A binder for this site faces a chemical problem: nonpolar side chains lie among charged ones, and covering the former can strip water from the latter. The target is a bacterial sulfur carrier protein, and the binder is a nanobody. All structures are models, and each verdict on stronger, weaker or unaltered binding comes from computation rather than measurement.

Target: MSEQEKVKVVLRRQEWEVEPGMTAKQLLQHLGLNPQSYLVTVNGELVSEDTRLQPGDFVRLVAVISGGRD

Starting nanobody: EVQLVESGGGLVQPGGSLRLSCAASGFTISDNDMSWVRQAPGKGLEWVSYINSKTGKTNYADSVKGRFTISRDNSKNTLYLQMNSLRAEDTASYYCARINLGADLFDVWGQGTLVTVSS

Numbering is sequential along each chain, not by an antibody scheme. Mutations are always in the binder, and each variant is compared with the template, the best design so far. The CDRs are the nanobody's variable loops.

## Variant 1

What follows from D33Y/N52K, in CDR1 and CDR2?

Result: Predicted binding is improved, and this becomes the template. Like the residues they replace, Tyr33 rests against target Leu46 and Lys52 hydrogen-bonds to its backbone. Both now reach target Glu45, Tyr33 by a hydrogen bond and Lys52 by a salt bridge, and Lys52 also leans on Leu46. Pairing with this carboxylate plausibly outweighs packing lost by binder Tyr50, Ile99 and Leu101.

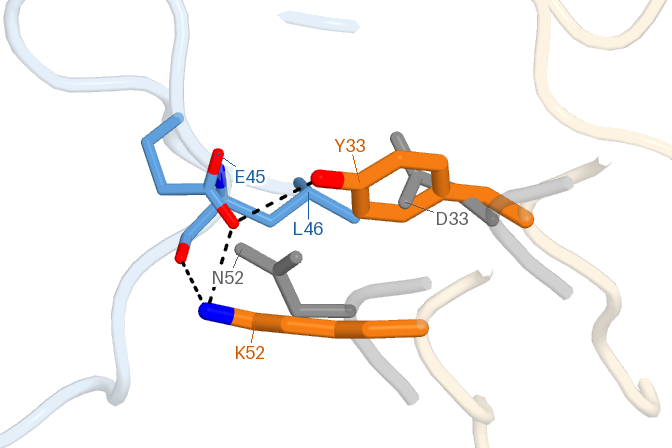
D33Y/N52K beside target Glu45 and Leu46, with old side chains gray, new ones orange and target residues blue. Only one of the repeated predictions is pictured each time, with dashes for its possible hydrogen bonds; the description keeps to bonds found in a majority of the models.

## Variant 2

How does Y50M/D104F, in CDR2 and CDR3, fare?

Result: Predicted affinity falls sharply. Tyr50 covered target Leu39 and Leu46, but Met50 reaches only Leu46. Phe104 trades a salt bridge with target Arg60 for packing against Arg60 and Val62, while binder Lys52 loses its hold on Leu46. Either mutation could be responsible.

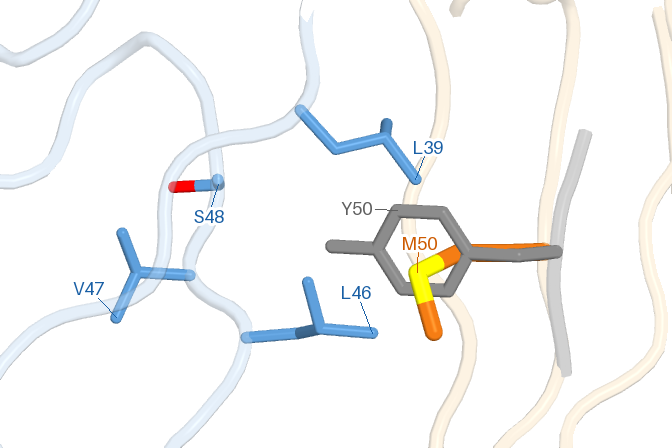
Y50M near target Leu39, Leu46, Val47 and Ser48.

## Variant 3

What does D31S/D104M, in CDR1 and CDR3, do?

Result: The modelled interface improves, and both mutations are carried forward. Met104 gives up the salt bridge to target Arg60 and lies across Thr41, Arg60 and Val62. Its flexible, nonpolar chain may suit the hydrocarbon parts of these residues. Position 31 makes no lasting contact either way, so Met104 is the likelier contributor, though it is not tested alone.

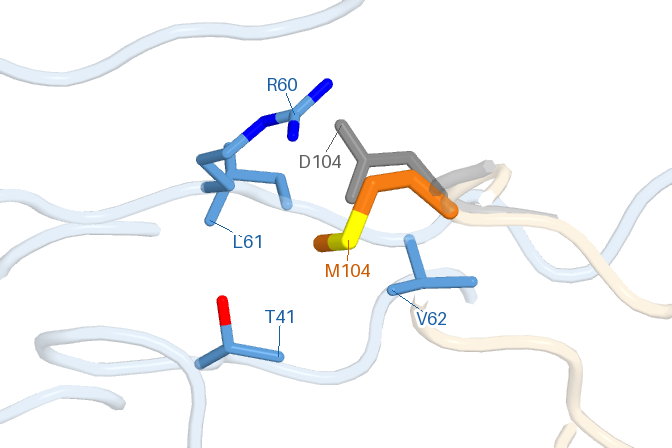
D104M with target Thr41, Arg60, Leu61 and Val62.

## Variant 4

What happens with L105F/F106V, both in CDR3?

Result: Predicted binding is greatly reduced, and no reliable complex emerges. Leu105 only grazed target Val62, whereas Phe106 covered Leu39, Val62, Ala63 and Val64. Valine is probably too small for that nonpolar patch, although the added bulk at 105 may also matter.

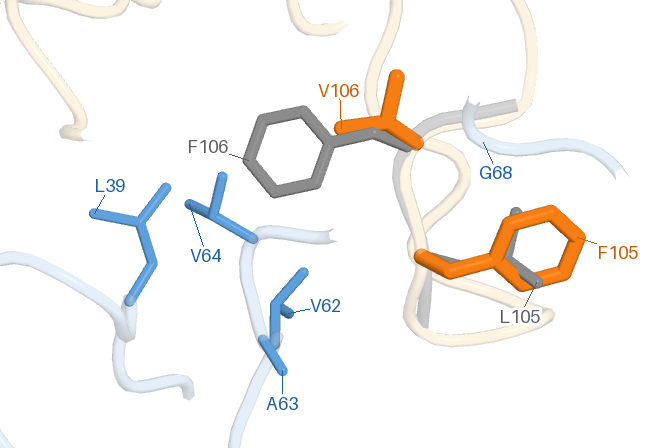
L105F/F106V near target Leu39, Val62, Ala63 and Val64.

## Variant 5

What is the effect of K52Y/M104G?

Result: The variant is predicted to bind far more weakly. Tyr52 loses lysine's links to target Glu45 and Leu46, and binder Tyr33 also lets go of Glu45. Gly104, lacking a side chain, merely brushes the strand around target Arg60. New packing between binder Leu45 and target Ser66 apparently cannot compensate.

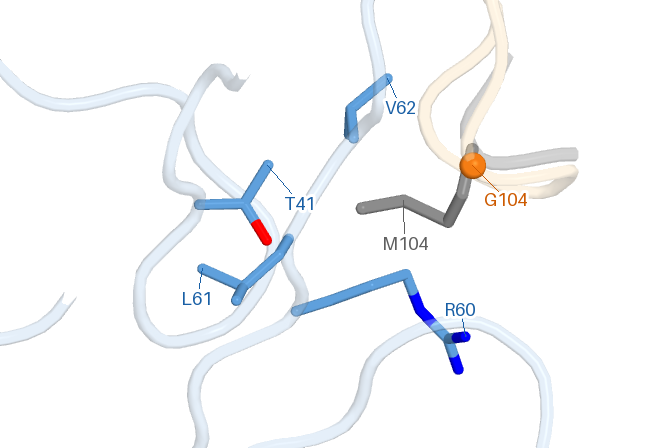
M104G with target Thr41, Arg60, Leu61 and Val62.

## Variant 6

How does Y33N/Y50N/L105N, spanning all three CDRs, compare?

Result: Predicted affinity falls. Asn33 stays against target Leu46 but loses the hydrogen bond to Glu45. Small, polar Asn50 hardly reaches target Leu39 and Leu46, and Asn105 remains peripheral. Poorer coverage of the leucines is a plausible cost, despite new contacts from binder Asp62 and Ile99.

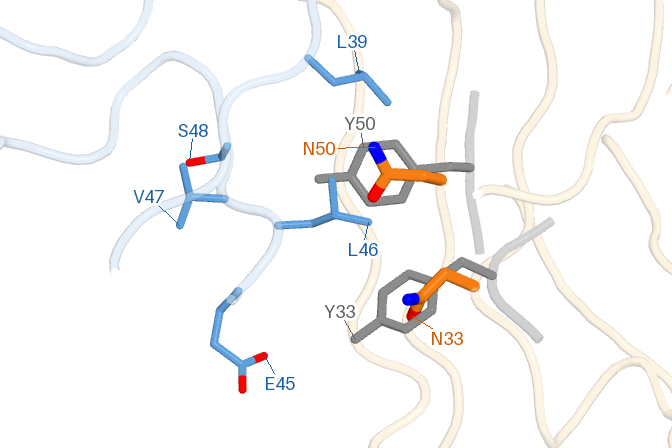
Y33N/Y50N near target Leu39, Glu45 and Leu46.

## Variant 7

What comes of N32V/M104P, in CDR1 and CDR3?

Result: The modelled interface deteriorates severely, with no dependable placement of the binder. Asn32 had no stable target contact, while Met104 lay on target Thr41, Arg60 and Val62. Proline lacks methionine's reach and constrains the backbone, so it may distort CDR3.

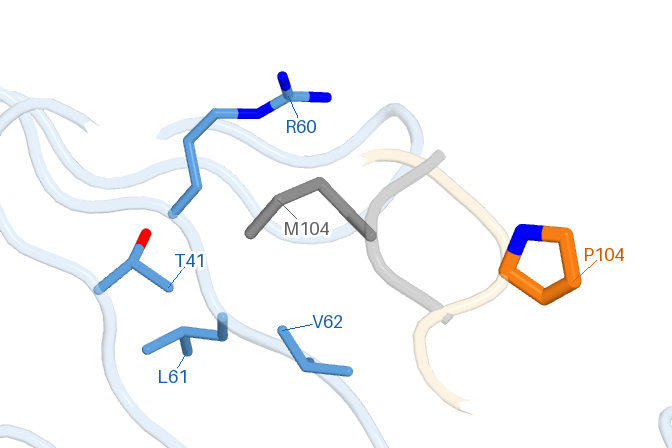
M104P overlaid on the template's pose, with target Thr41, Arg60 and Val62.

## Variant 8

What does Y33K/K52I do to predicted binding?

Result: It is greatly reduced. Ile52 cannot form a salt bridge with target Glu45 and makes no persistent contact. Lys33 only skims target Leu46 and does not take over the pairing with Glu45, suggesting that a positive charge needs the right placement.

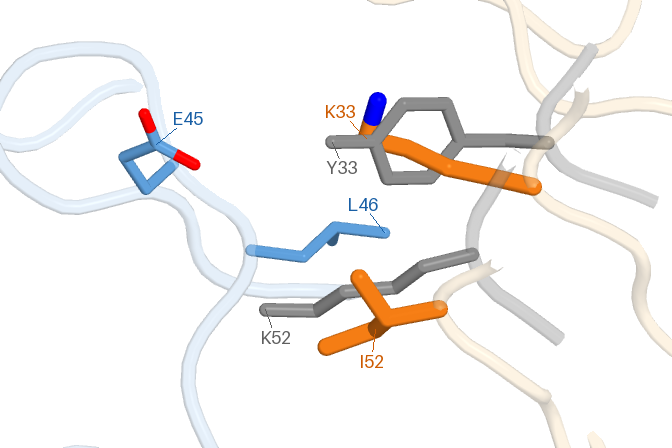
Y33K/K52I beside target Glu45 and Leu46.

## Variant 9

How does Y33V/M104P fare?

Result: Predicted affinity drops steeply, and the binder's position is uncertain. Valine cannot make Tyr33's hydrogen bond to target Glu45, and the methionine that covered Thr41, Arg60 and Val62 is gone. Proline is shared with variant 7, which casts suspicion on it without isolating it.

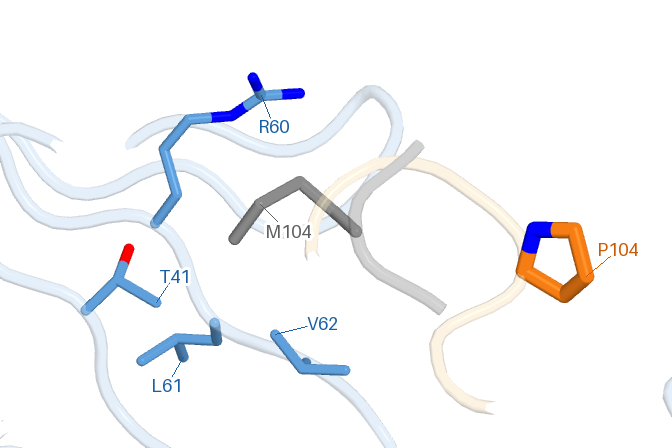
M104P superimposed on the template's pose, near target Thr41, Arg60 and Val62.

## Variant 10

What follows from Y33S/M104G?

Result: Much weaker binding is predicted, with no trustworthy model of the complex. Both side chains shrink, probably leaving less to cover target Leu46 on one side and Thr41, Arg60 and Val62 on the other.

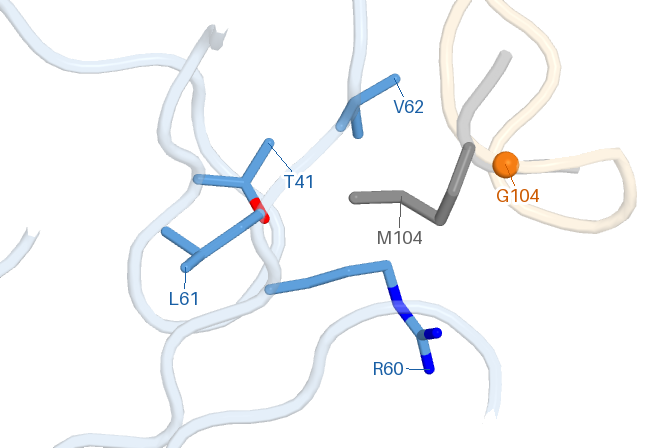
M104G near target Thr41, Arg60, Leu61 and Val62.

## Variant 11

What does M104Y/L105V/F106D do within CDR3?

Result: Predicted binding is strongly reduced, and the binder docks differently. Asp106 forms a salt bridge with target Arg12, Tyr104 grazes Arg13 and Glu15, and Val105 makes a backbone hydrogen bond with Arg60. A carboxylate is poorly suited to the nonpolar patch that Phe106 covered, which may explain the move.

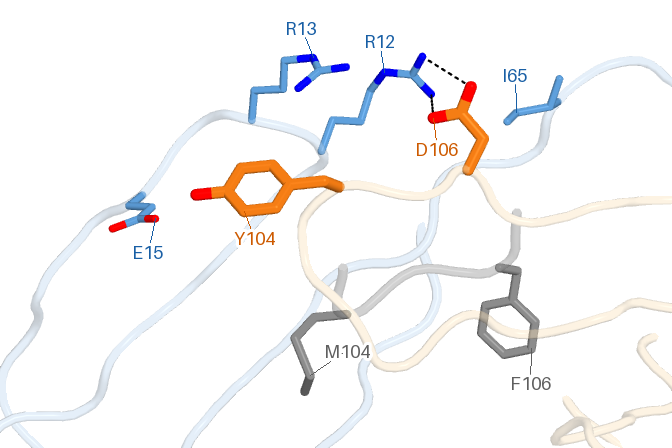
M104Y/F106D near target Arg12, Arg13, Glu15 and Ile65, with the template overlaid on the variant's pose.

## Variant 12

How does Y33E/Y50F/G102E, one mutation in each CDR, compare?

Result: This variant is predicted to bind more tightly and becomes the template. Phe50 covers target Leu39 and Leu46 as tyrosine did, without a hydroxyl to accommodate. Glu33 stays on target Leu46 but loses the hydrogen bond to Glu45, and binder Lys52 no longer packs against Leu46. Unlike glycine, Glu102 just reaches target Arg60 and may attract it, but the contacts do not clearly explain the gain.

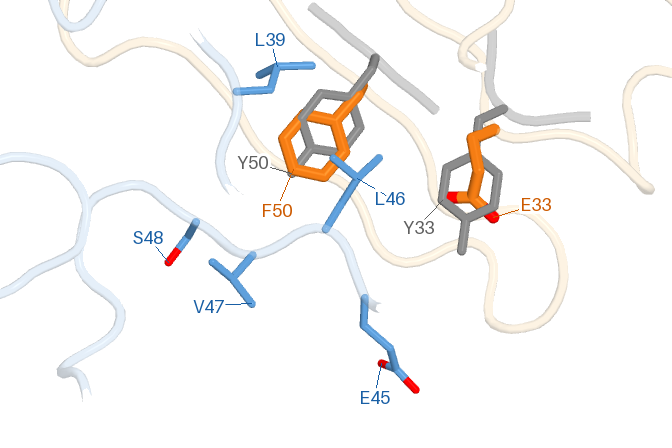
Y33E/Y50F near target Leu39, Glu45 and Leu46.

## Variant 13

What happens with E33Q/L101H, in CDR1 and CDR3?

Result: The modelled interface deteriorates markedly. Gln33 preserves the contact with target Leu46. Leu101 also rested there, but the more polar His101 only brushes target Gly44 and Arg60. Lost nonpolar packing may contribute, as may the missing charge at 33.

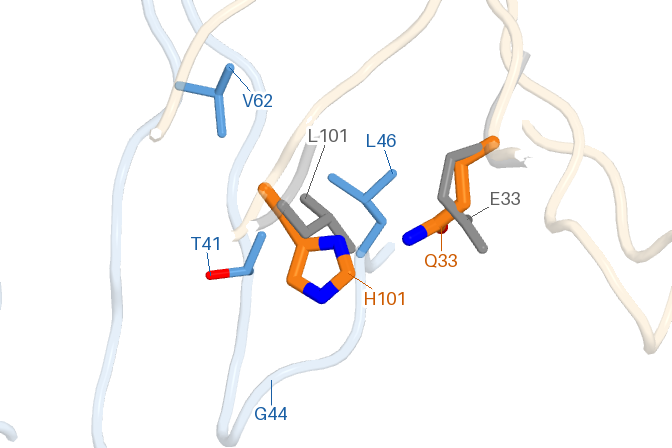
E33Q/L101H with target Thr41, Gly44, Leu46 and Val62.

## Variant 14

What is the effect of F50Y/E102G?

Result: Predicted affinity falls. Tyr50 keeps the ring contacts and adds a hydrogen bond to the backbone of target Val47, while position 102 remains marginal. Target Asp50 loses its salt bridge with binder Lys65, but also its unfavorable closeness to binder Asp62. The outcome supports Phe50 and Glu102 as a pair without separating them.

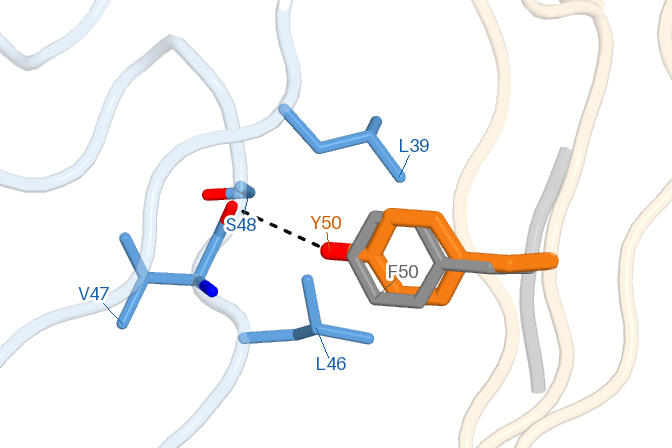
F50Y near target Leu39, Leu46, Val47 and Ser48.

## Variant 15

How does K52Y/L101Q fare?

Result: Predicted binding is greatly reduced. Tyr52 forfeits the salt bridge to target Glu45 and the hydrogen bond to the Leu46 backbone. Gln101 still lies against target Leu46, joined by binder Ile99, so losing lysine is the more evident cost, though glutamine's polarity may add to it.

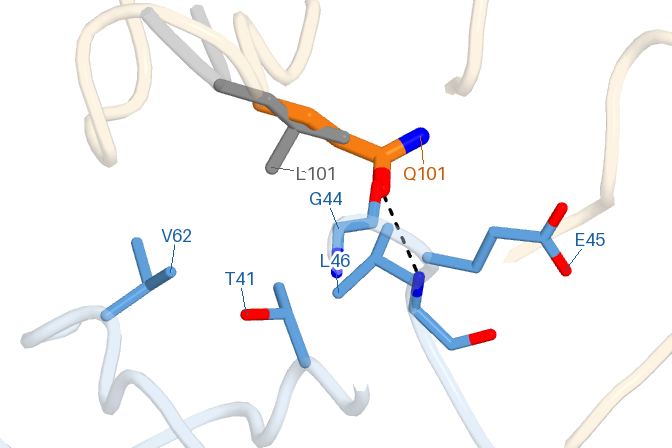
L101Q with target Thr41, Gly44, Glu45 and Leu46.

## Variant 16

What comes of F50Y/M104G/L105R?

Result: The variant is predicted to bind more weakly. Tyr50 again bonds to the backbone of target Val47, but Gly104 gives up methionine's packing, and Arg105, like leucine, scarcely meets target Val62. Binder Trp47 also loses its contacts with target Tyr38 and Glu49, so the cost may be spread across the interface.

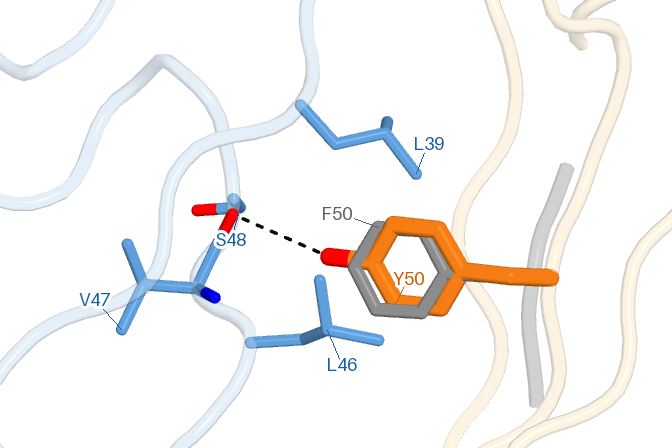
F50Y beside target Leu39, Leu46, Val47 and Ser48.

## Variant 17

What does L101N/E102P/M104D do within CDR3?

Result: Predicted affinity falls sharply, and no convincing pose is found. Polar residues replace the side chains that covered target Leu46, Thr41 and Val62, and proline may reshape the loop. The starting design accommodated Asp104, so that residue alone need not explain the lost pose.

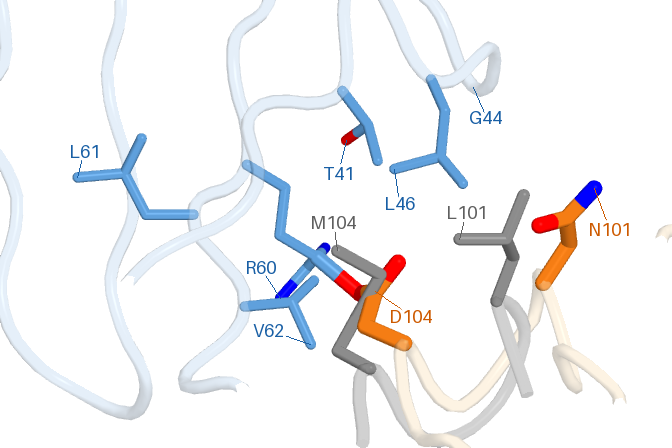
L101N/M104D near target Thr41, Leu46, Arg60 and Val62.

## The resulting design

The best design is variant 12, which carries D31S/D33E/Y50F/N52K/G102E/D104M relative to the start. Its predicted binding is greatly improved, and its interface is modelled with confidence.

Final nanobody: EVQLVESGGGLVQPGGSLRLSCAASGFTISSNEMSWVRQAPGKGLEWVSFIKSKTGKTNYADSVKGRFTISRDNSKNTLYLQMNSLRAEDTASYYCARINLEAMLFDVWGQGTLVTVSS

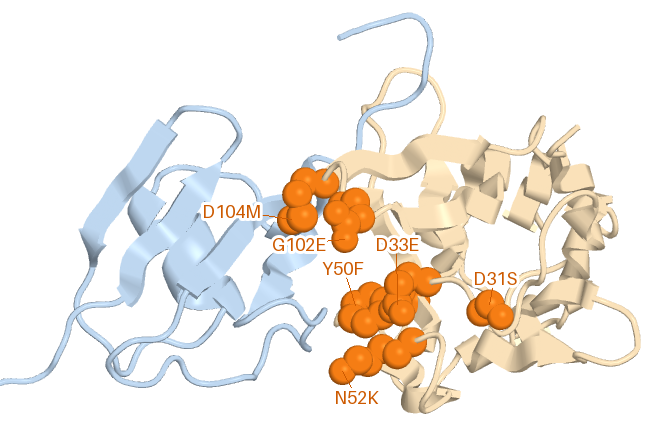
The final complex, with the target pale blue, the binder pale orange and side chains that differ from the start as orange spheres.

## What this target wants

Because mutations came in groups, individual preferences are inferences. The predictions favor broad nonpolar coverage: Phe106 over target Leu39 and Val62 to Val64, an aromatic ring at 50 over Leu39 and Leu46, Leu101 against Leu46, and flexible Met104 across Thr41, Arg60 and Val62. They also favor Lys52, paired with target Glu45 and the Leu46 backbone. Glutamates at 33 and 102 accompany Phe50 in the best design, but their separate roles are unresolved.

The framework, never mutated here, supplies much of the remaining modelled interface. Binder Trp47 hydrogen-bonds to the target backbone around Gln36, while binder Val37, Leu45 and Trp109 cover target Val64 to Ser66. Binder Asp62 and Lys65 form salt bridges with target Lys25 and Asp50, respectively.

The predictions argue against replacing Lys52 with uncharged bulk, removing the ring at 50 or 106, making 101 polar, or placing glycine or proline at 104.